A leucine on a loop of the target, a CBS domain-containing protein from Cupriavidus, lay at the meeting point of the starting nanobody's CDR1, CDR3 and framework. All structures and binding outcomes described here were computed, with no affinity measurements behind them.

Target sequence: MGRLTTNTDEARHVLKITQGMPLFGIVLIRMKDGTVLDGVIRRSDIRHRAASETDQAPAGYSASFTVETRARELVTIDVLDVHAVANAWSEFKGEYARLGMVSIADLPPPSANGWSTARWK

Starting nanobody: EVQLVESGGGLVQTGDSLRLSCAASGSLDDFDVAAWFRQAPGKQRELVARVFTSGVPVYADFAKVRFTISRDTAKQTVYLQMSSLRPEDTAVYYCAVAYDFRIYWGQGTQVTVSS

Here is the predicted structure of the unmutated complex.
Amino acid sequence: MGRLTTNTDEARHVLKITQGMPLFGIVLIRMKDGTVLDGVIRRSDIRHRAASETDQAPAGYSASFTVETRARELVTIDVLDVHAVANAWSEFKGEYARLGMVSIADLPPPSANGWSTARWK
Amino acid sequence: EVQLVESGGGLVQTGDSLRLSCAASGSLDDFDVAAWFRQAPGKQRELVARVFTSGVPVYADFAKVRFTISRDTAKQTVYLQMSSLRPEDTAVYYCAVAYDFRIYWGQGTQVTVSS
Repeated sequence: MGRLTTNTDEARHVLKITQGMPLFGIVLIRMKDGTVLDGVIRRSDIRHRAASETDQAPAGYSASFTVETRARELVTIDVLDVHAVANAWSEFKGEYARLGMVSIADLPPPSANGWSTARWK
Repeated sequence: EVQLVESGGGLVQTGDSLRLSCAASGSLDDFDVAAWFRQAPGKQRELVARVFTSGVPVYADFAKVRFTISRDTAKQTVYLQMSSLRPEDTAVYYCAVAYDFRIYWGQGTQVTVSS
């Protein structure tokens, strides 16, 4: 579960990163600490919390994604730690298919804007 | 195994509204995300909108103004409300859900918008 955003800039960031995440397939993630990783999207958890006057807390989001790396490790990433994401299907589909982590042939053709079709294993 | 059945497509005129429905065989609360995609003839499939289990919606840029995704957990149904339809919205619309490390697709519903 991702940390709850504490201000409007953080909330906007979470929504922007979430919009850039593929629904499924392979993603490249640049972390705020400079780390870069790639993986197959396995889970998404984005929640909204209404503002609370009792706690004096603004409305916010909590967001996390879980990816499976090429080492077959599940890594859950808090979106607040993410600098940027990109759809990585075209670059990595061959490597992930050889590892048995995605199937190129299971789904309708990808969109012209790089969306992919994949079947998780 | 999840099965999805789309309905609500049809032939409409420019400027009309249309609501697509996607009935799921399982509980919507179990899915990480549900989404609508579309594929026009000769084009690649593209994401229109998605909604997470929490109810948070996220849209493609072209859909932000004219389309609304929603869910009804009592009916296990995901909706796409489309307004101000244009001929370029003509496509087969597909429902999809991400669940248990898999993505599931419906067979699609045709939307045709005449000028």

Residues are numbered sequentially along each chain, not by an antibody convention. The leucine was target L23. Nearby, the binder's CDR2 spanned a target helix bearing T18 and Q19 and a strand running through S44 to H48, while CDR1 and CDR3 met the target's R42 and R43. Each candidate was made from the best design so far, called the reference, and compared with it. The starting nanobody was the first reference.

The V56M replacement in CDR2 was predicted to weaken binding greatly. Valine had nestled among target I46, R47, H48 and Y61, whereas the methionine candidate had no reliable docked arrangement. A compact, branched side chain probably suited this spot better than a long, flexible one.

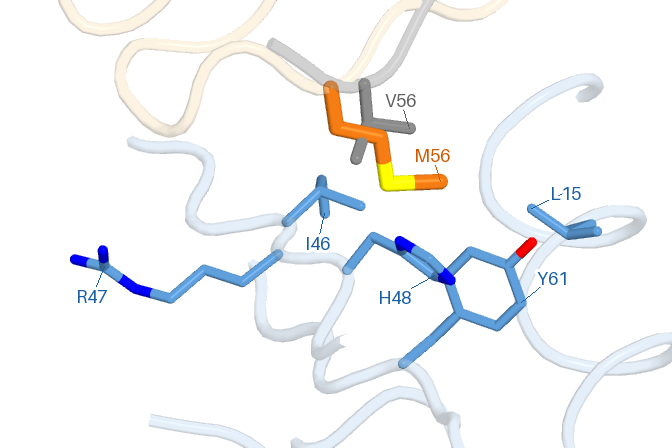
Binder V56M beside target I46, R47, H48 and Y61, with the old side chain in gray, the new one in orange and target residues in blue. In every panel, a dashed line is a polar contact in that particular model; the description keeps to bonds found in a majority of the models.

S54Y, also in CDR2, brought a steep fall in predicted binding. Serine had hydrogen-bonded to the backbone of target I46 and rested against R47. With tyrosine the complex became uncertain, perhaps because a hydroxyl at the end of a large ring cannot reach the same nearby backbone.

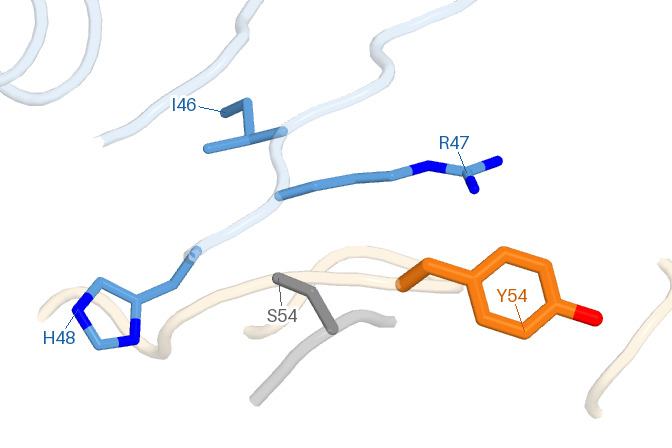
Binder S54Y with target I46, R47 and H48.

With R50Q in CDR2, binding was predicted to be much weaker. Arginine had donated hydrogen bonds to the target backbone at Q19 and M21, and the glutamine candidate could not be placed with confidence. Being shorter and neutral, glutamine probably could not bridge those carbonyls as a guanidinium group did.

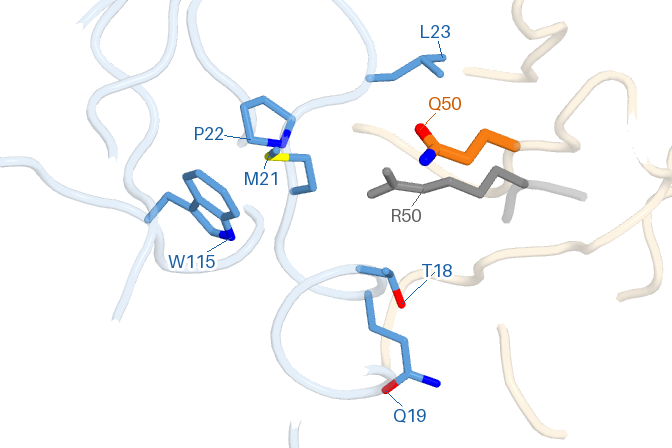
Binder R50Q near target T18, Q19, M21 and L23.

S54D was predicted to weaken binding sharply. No dependable model of the complex emerged, although target R47 might have seemed a natural partner for an acid. Aspartate is charged and a poor hydrogen-bond donor, so this result and S54Y together suggested that the bond to target I46 called for a small, neutral donor.

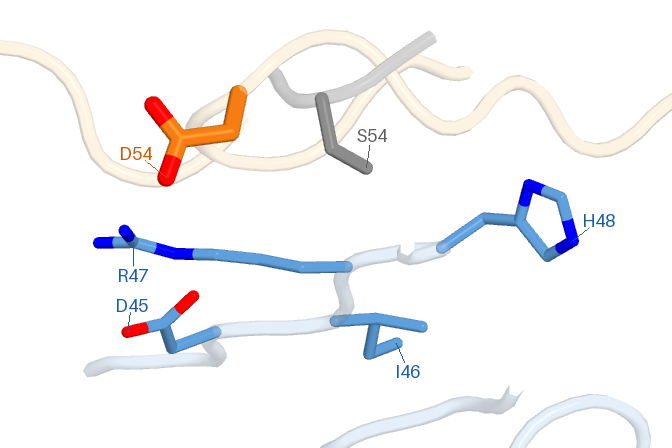
Binder S54D with target D45, I46, R47 and H48.

Y59Q in CDR2 was predicted to weaken binding. Both residues hydrogen-bonded to target Q19 through their own backbone, so the contacts did not explain the loss. The tyrosine ring may have helped support the nanobody's local structure.

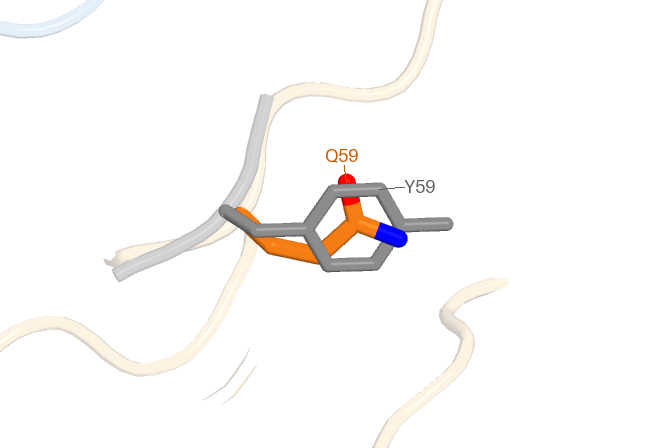
Binder Y59Q, with no target residue close enough to be drawn.

Predicted binding dropped heavily with D32A in CDR1. Aspartate had lain against target R43, and the alanine candidate lacked a convincing fit. Removing a negative charge from beside an arginine-rich strand was a plausible cause.

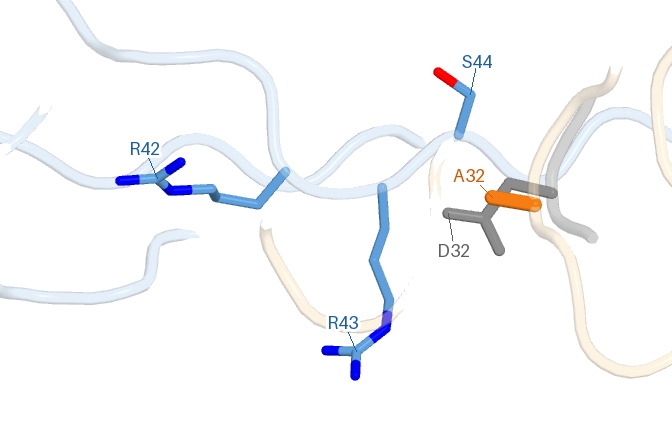
Binder D32A with target R42, R43 and S44.

The combination of F52L in CDR2 with R102K and I103E in CDR3 was predicted to weaken binding severely. Binder F52 had covered target T18, S44 and I46, binder I103 had touched target L23, F24 and W120, and binder R102 had no lasting partner. The new complex was poorly defined. Losing a ring or putting a charge on a hydrophobic patch could each have hurt, but their effects could not be separated.

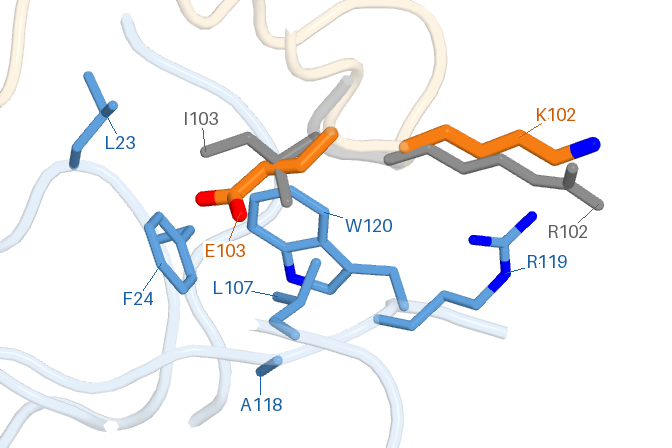
Binder I103E and R102K near target L23, F24 and W120, with the candidate laid onto the reference's pose.

For D32Y, the prediction was far weaker binding. The contact with target R43 gave way to an unreliable model. Since both a small and a large neutral residue had fared badly here, the aspartate's charge seemed the likelier requirement.

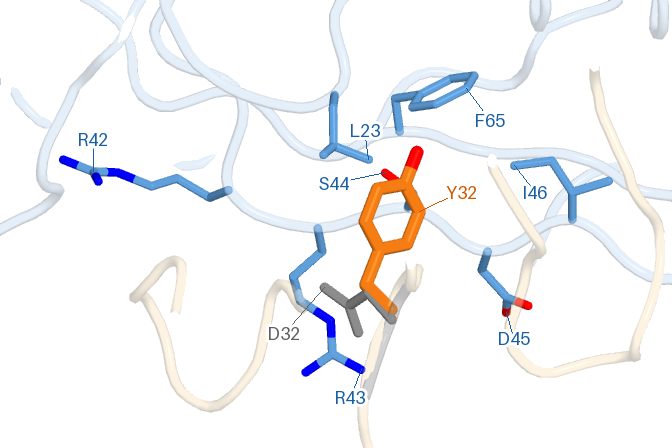
Binder D32Y near target R42, R43 and S44, with the candidate laid onto the reference's pose.

A35T in CDR1 was predicted to weaken binding substantially. Alanine's methyl group had touched target L23, and with threonine the nanobody found no well-defined position. There may have been too little room beside the leucine for a branched side chain.

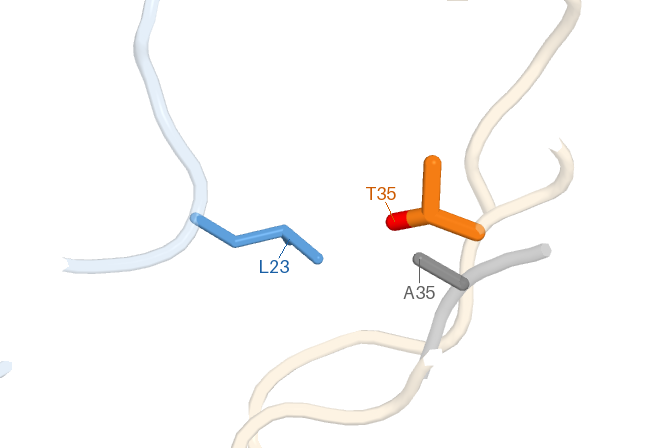
Binder A35T beside target L23.

Together, F52I, V58I and I103L caused a large loss of predicted binding. The original residues had met target T18, S44 and I46 (from position 52), T18 and Q19 (from 58), and L23, F24 and W120 (from 103). All the replacements were hydrophobic, yet no credible complex resulted. Shape apparently mattered too, though no single replacement could be blamed.

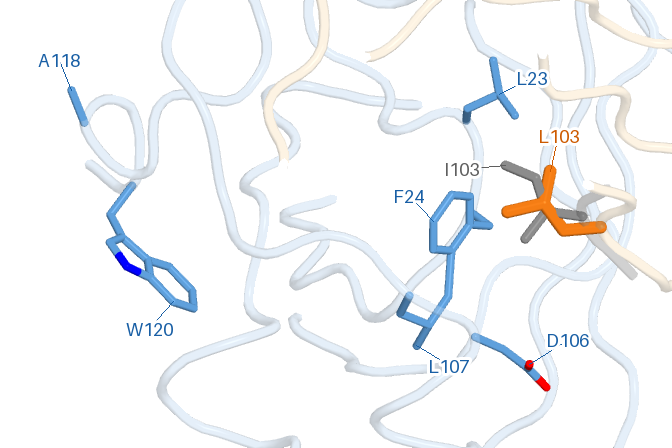
Binder I103L near target L23, F24 and W120.

Y59W was predicted to weaken binding. The backbone hydrogen bond to target Q19 survived, although the nanobody shifted on the target. As with glutamine, that contact offered no explanation, and an aromatic ring alone was evidently not enough to stand in for tyrosine.

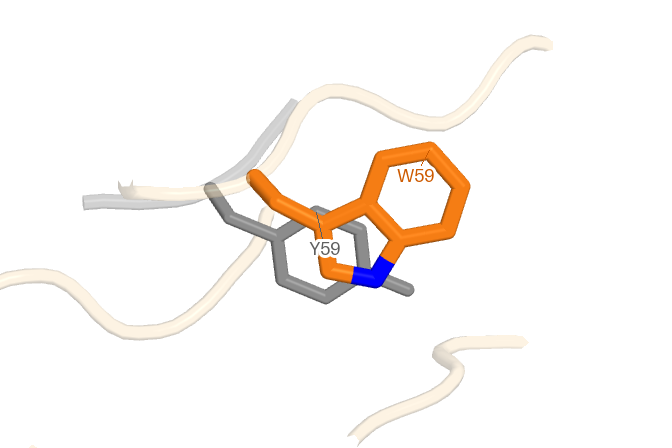
Binder Y59W, with no target residue near enough to be shown.

F52Y was predicted to strengthen binding, and this candidate became the reference. Tyrosine covered the same target residues as phenylalanine, T18, S44 and I46, but the nanobody settled differently. Binder D32 gained a hydrogen bond to the backbone of target S44, and binder R50 gained one to the backbone of T18. The added hydroxyl may therefore have acted indirectly, favoring a position in which neighboring polar groups fitted better.

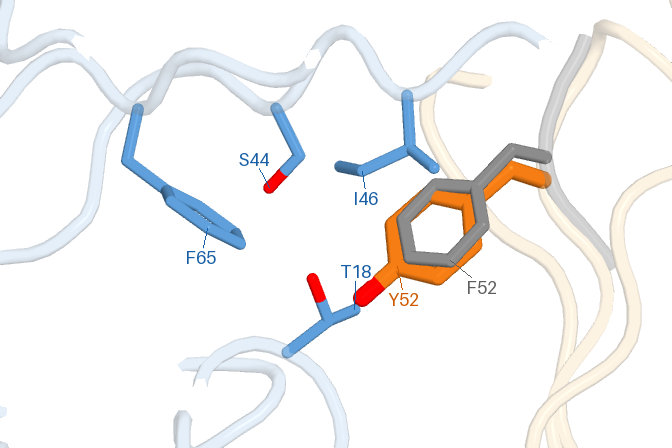
Binder F52Y with target T18, S44, I46 and F65.

Much weaker binding was predicted for V33H in CDR1. Valine had pressed against target L23, and the histidine candidate could not be docked reliably. A larger, polar ring was probably a poor partner for the leucine.

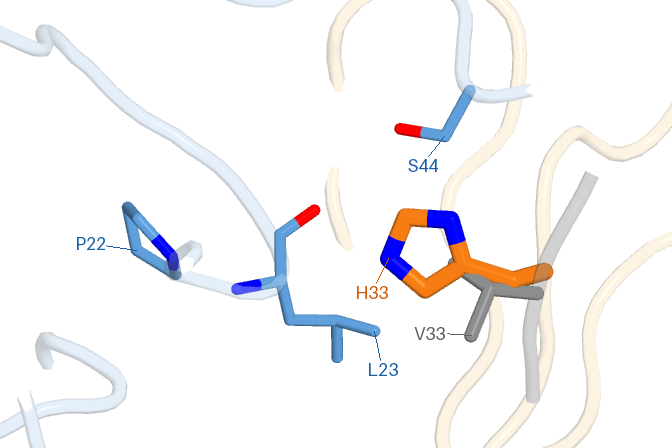
Binder V33H with target P22, L23 and S44.

D32K, S54T and F101L, made together, were predicted to weaken binding drastically. In the reference, binder D32 formed a salt bridge with target R43 and bonded to the S44 backbone, binder S54 bonded to the I46 backbone, and binder F101 lay on target R42 and R43. The candidate's placement was uncertain. Charge reversal beside R43 was an obvious suspect, consistent with the earlier replacements of D32, but it was not tested alone.

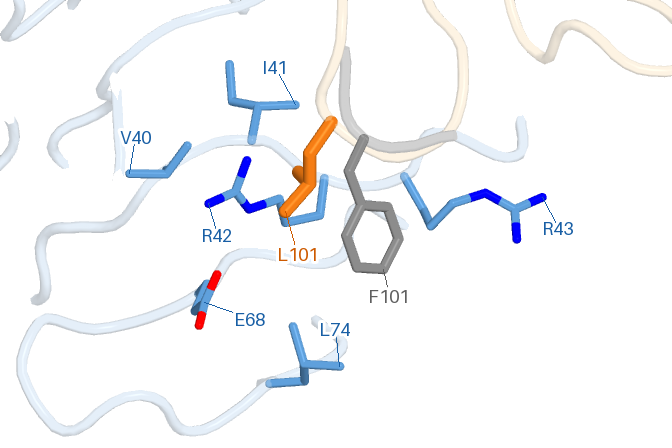
Binder F101L near target V40, I41, R42 and R43, with the candidate laid onto the reference's pose.

A candidate carrying A35L, Y52F and V58L was predicted to bind far more weakly. In the reference, binder Y52 covered target T18, S44 and I46, and binder V58 touched Q19; the candidate gave no trustworthy interface. It undid the favorable tyrosine and enlarged position 35, where threonine had already been unfavorable, so it said little about V58L itself.

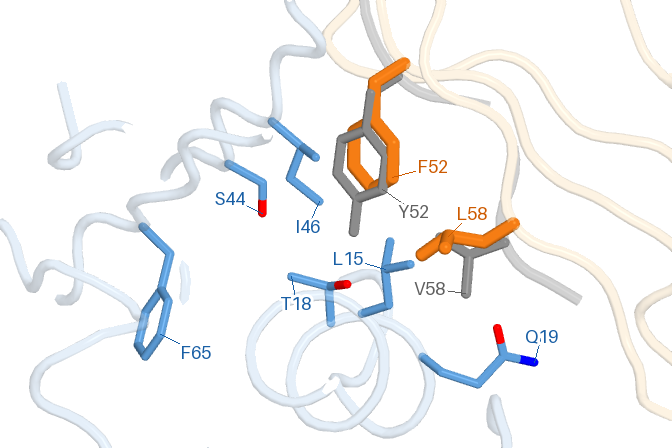
Binder Y52F and V58L near target T18, Q19, S44 and I46.

Predicted binding strengthened with Y99V in CDR3, which was carried into the new reference. Tyrosine had made no persistent target contact, and valine only grazed target R42 and R43. However, the nanobody shifted: binder D100 formed a backbone-to-backbone hydrogen bond with target R42, binder F101 reached target F24, and binder V58 met target T18. The smaller residue may have let CDR3 lie closer along the target strand.

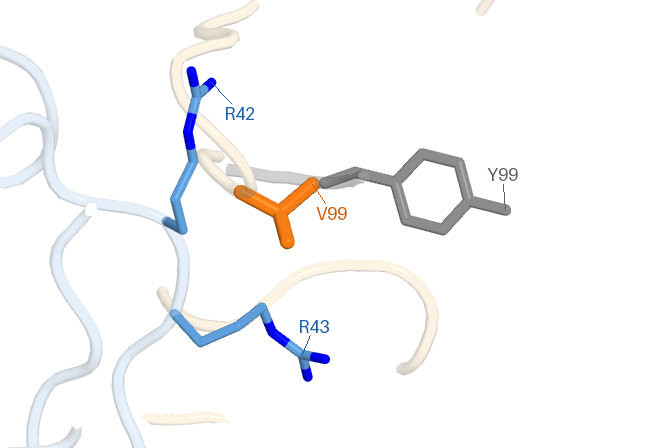
Binder Y99V with target R42 and R43.

A98R in CDR3 was predicted to weaken binding. Alanine had only brushed target L23, while arginine lay against R42 and hydrogen-bonded to S44 and to the backbone of L23 and R42. In the shifted complex, binder F101 and W105 gained contact with target R43 and F24, respectively. But binder D32 lost its salt bridge to R43 and its packing against S44, and framework L47 left target L23. The new contacts apparently did not repay the loss of established ones.

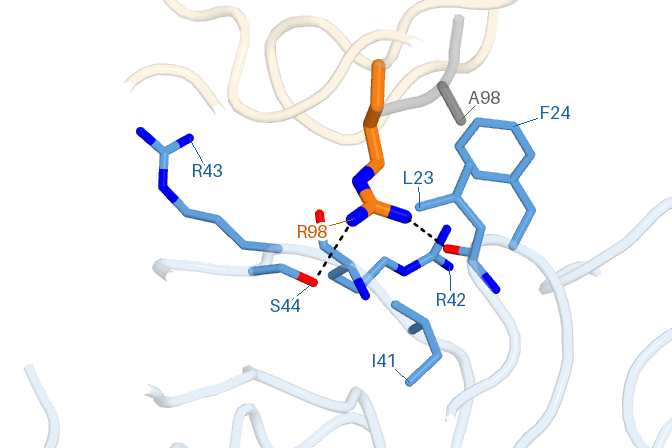
Binder A98R with target L23, R42, R43 and S44.

The combination of D30G, V58L and F101G was predicted to strengthen binding and became the reference. Position 30 had no stable target contact before or after, and L58 met target T18 and Q19 as valine had. Binder F101, which by then lay against target F24, G25, V40, W89 and V102, gave way to a glycine that made a backbone-to-backbone hydrogen bond with target I41. The backbone of binder D100 gained a further bond to target R42, while binder D61 lost its bond to Q19. Glycine's flexibility may have helped CDR3 pair with the strand, though the gain belonged to the three replacements as a set.

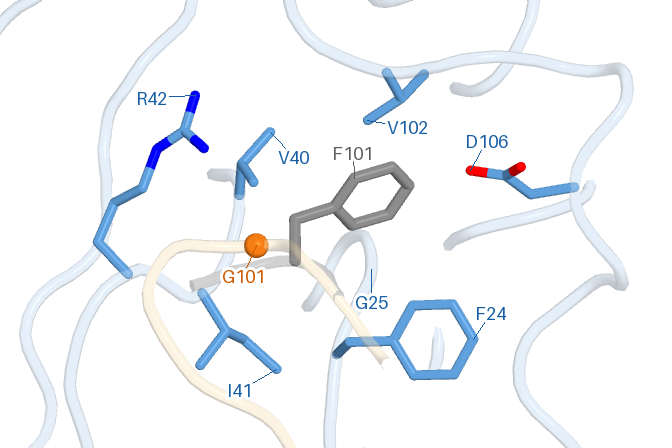
Binder F101G near target F24, V40, I41 and R42.

This candidate was the best overall. It carried D30G, F52Y, V58L, Y99V and F101G, had a confidently modelled interface, and was predicted to bind far more strongly than the starting nanobody.

Final nanobody: EVQLVESGGGLVQTGDSLRLSCAASGSLDGFDVAAWFRQAPGKQRELVARVYTSGVPLYADFAKVRFTISRDTAKQTVYLQMSSLRPEDTAVYYCAVAVDGRIYWGQGTQVTVSS

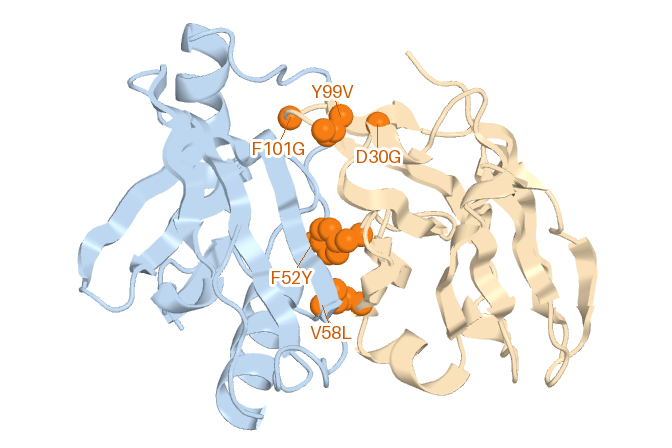
The final complex, with the target in pale blue, the binder in pale orange and side chains that differ from the start as orange spheres.

For this target, the predictions favored hydrophobic cover for the L23 and F24 loop, supplied by binder V33, F37, L47 and I103, with a small alanine kept at position 35. They also favored precise polar partners: binder R50 for the target backbone at T18, Q19 and M21, binder S54 for the backbone of I46, and an acidic D32 for target R43 and S44. In CDR2, tyrosine was preferred at 52 over target T18, S44 and I46, and compact valine at 56 beside I46 and Y61. Valine or leucine served at 58, and tyrosine was best retained at 59, although its contact was through the backbone. In CDR3, the favored arrangement had valine at 99 and the backbone of D100 and G101 paired with target R42 and I41.

The predictions disfavored added bulk at binder positions 33, 35, 54 and 56, an acid at 54, loss of charge at 32 or 50, and an arginine at 98 whose new bonds came at the expense of the salt bridge to target R43.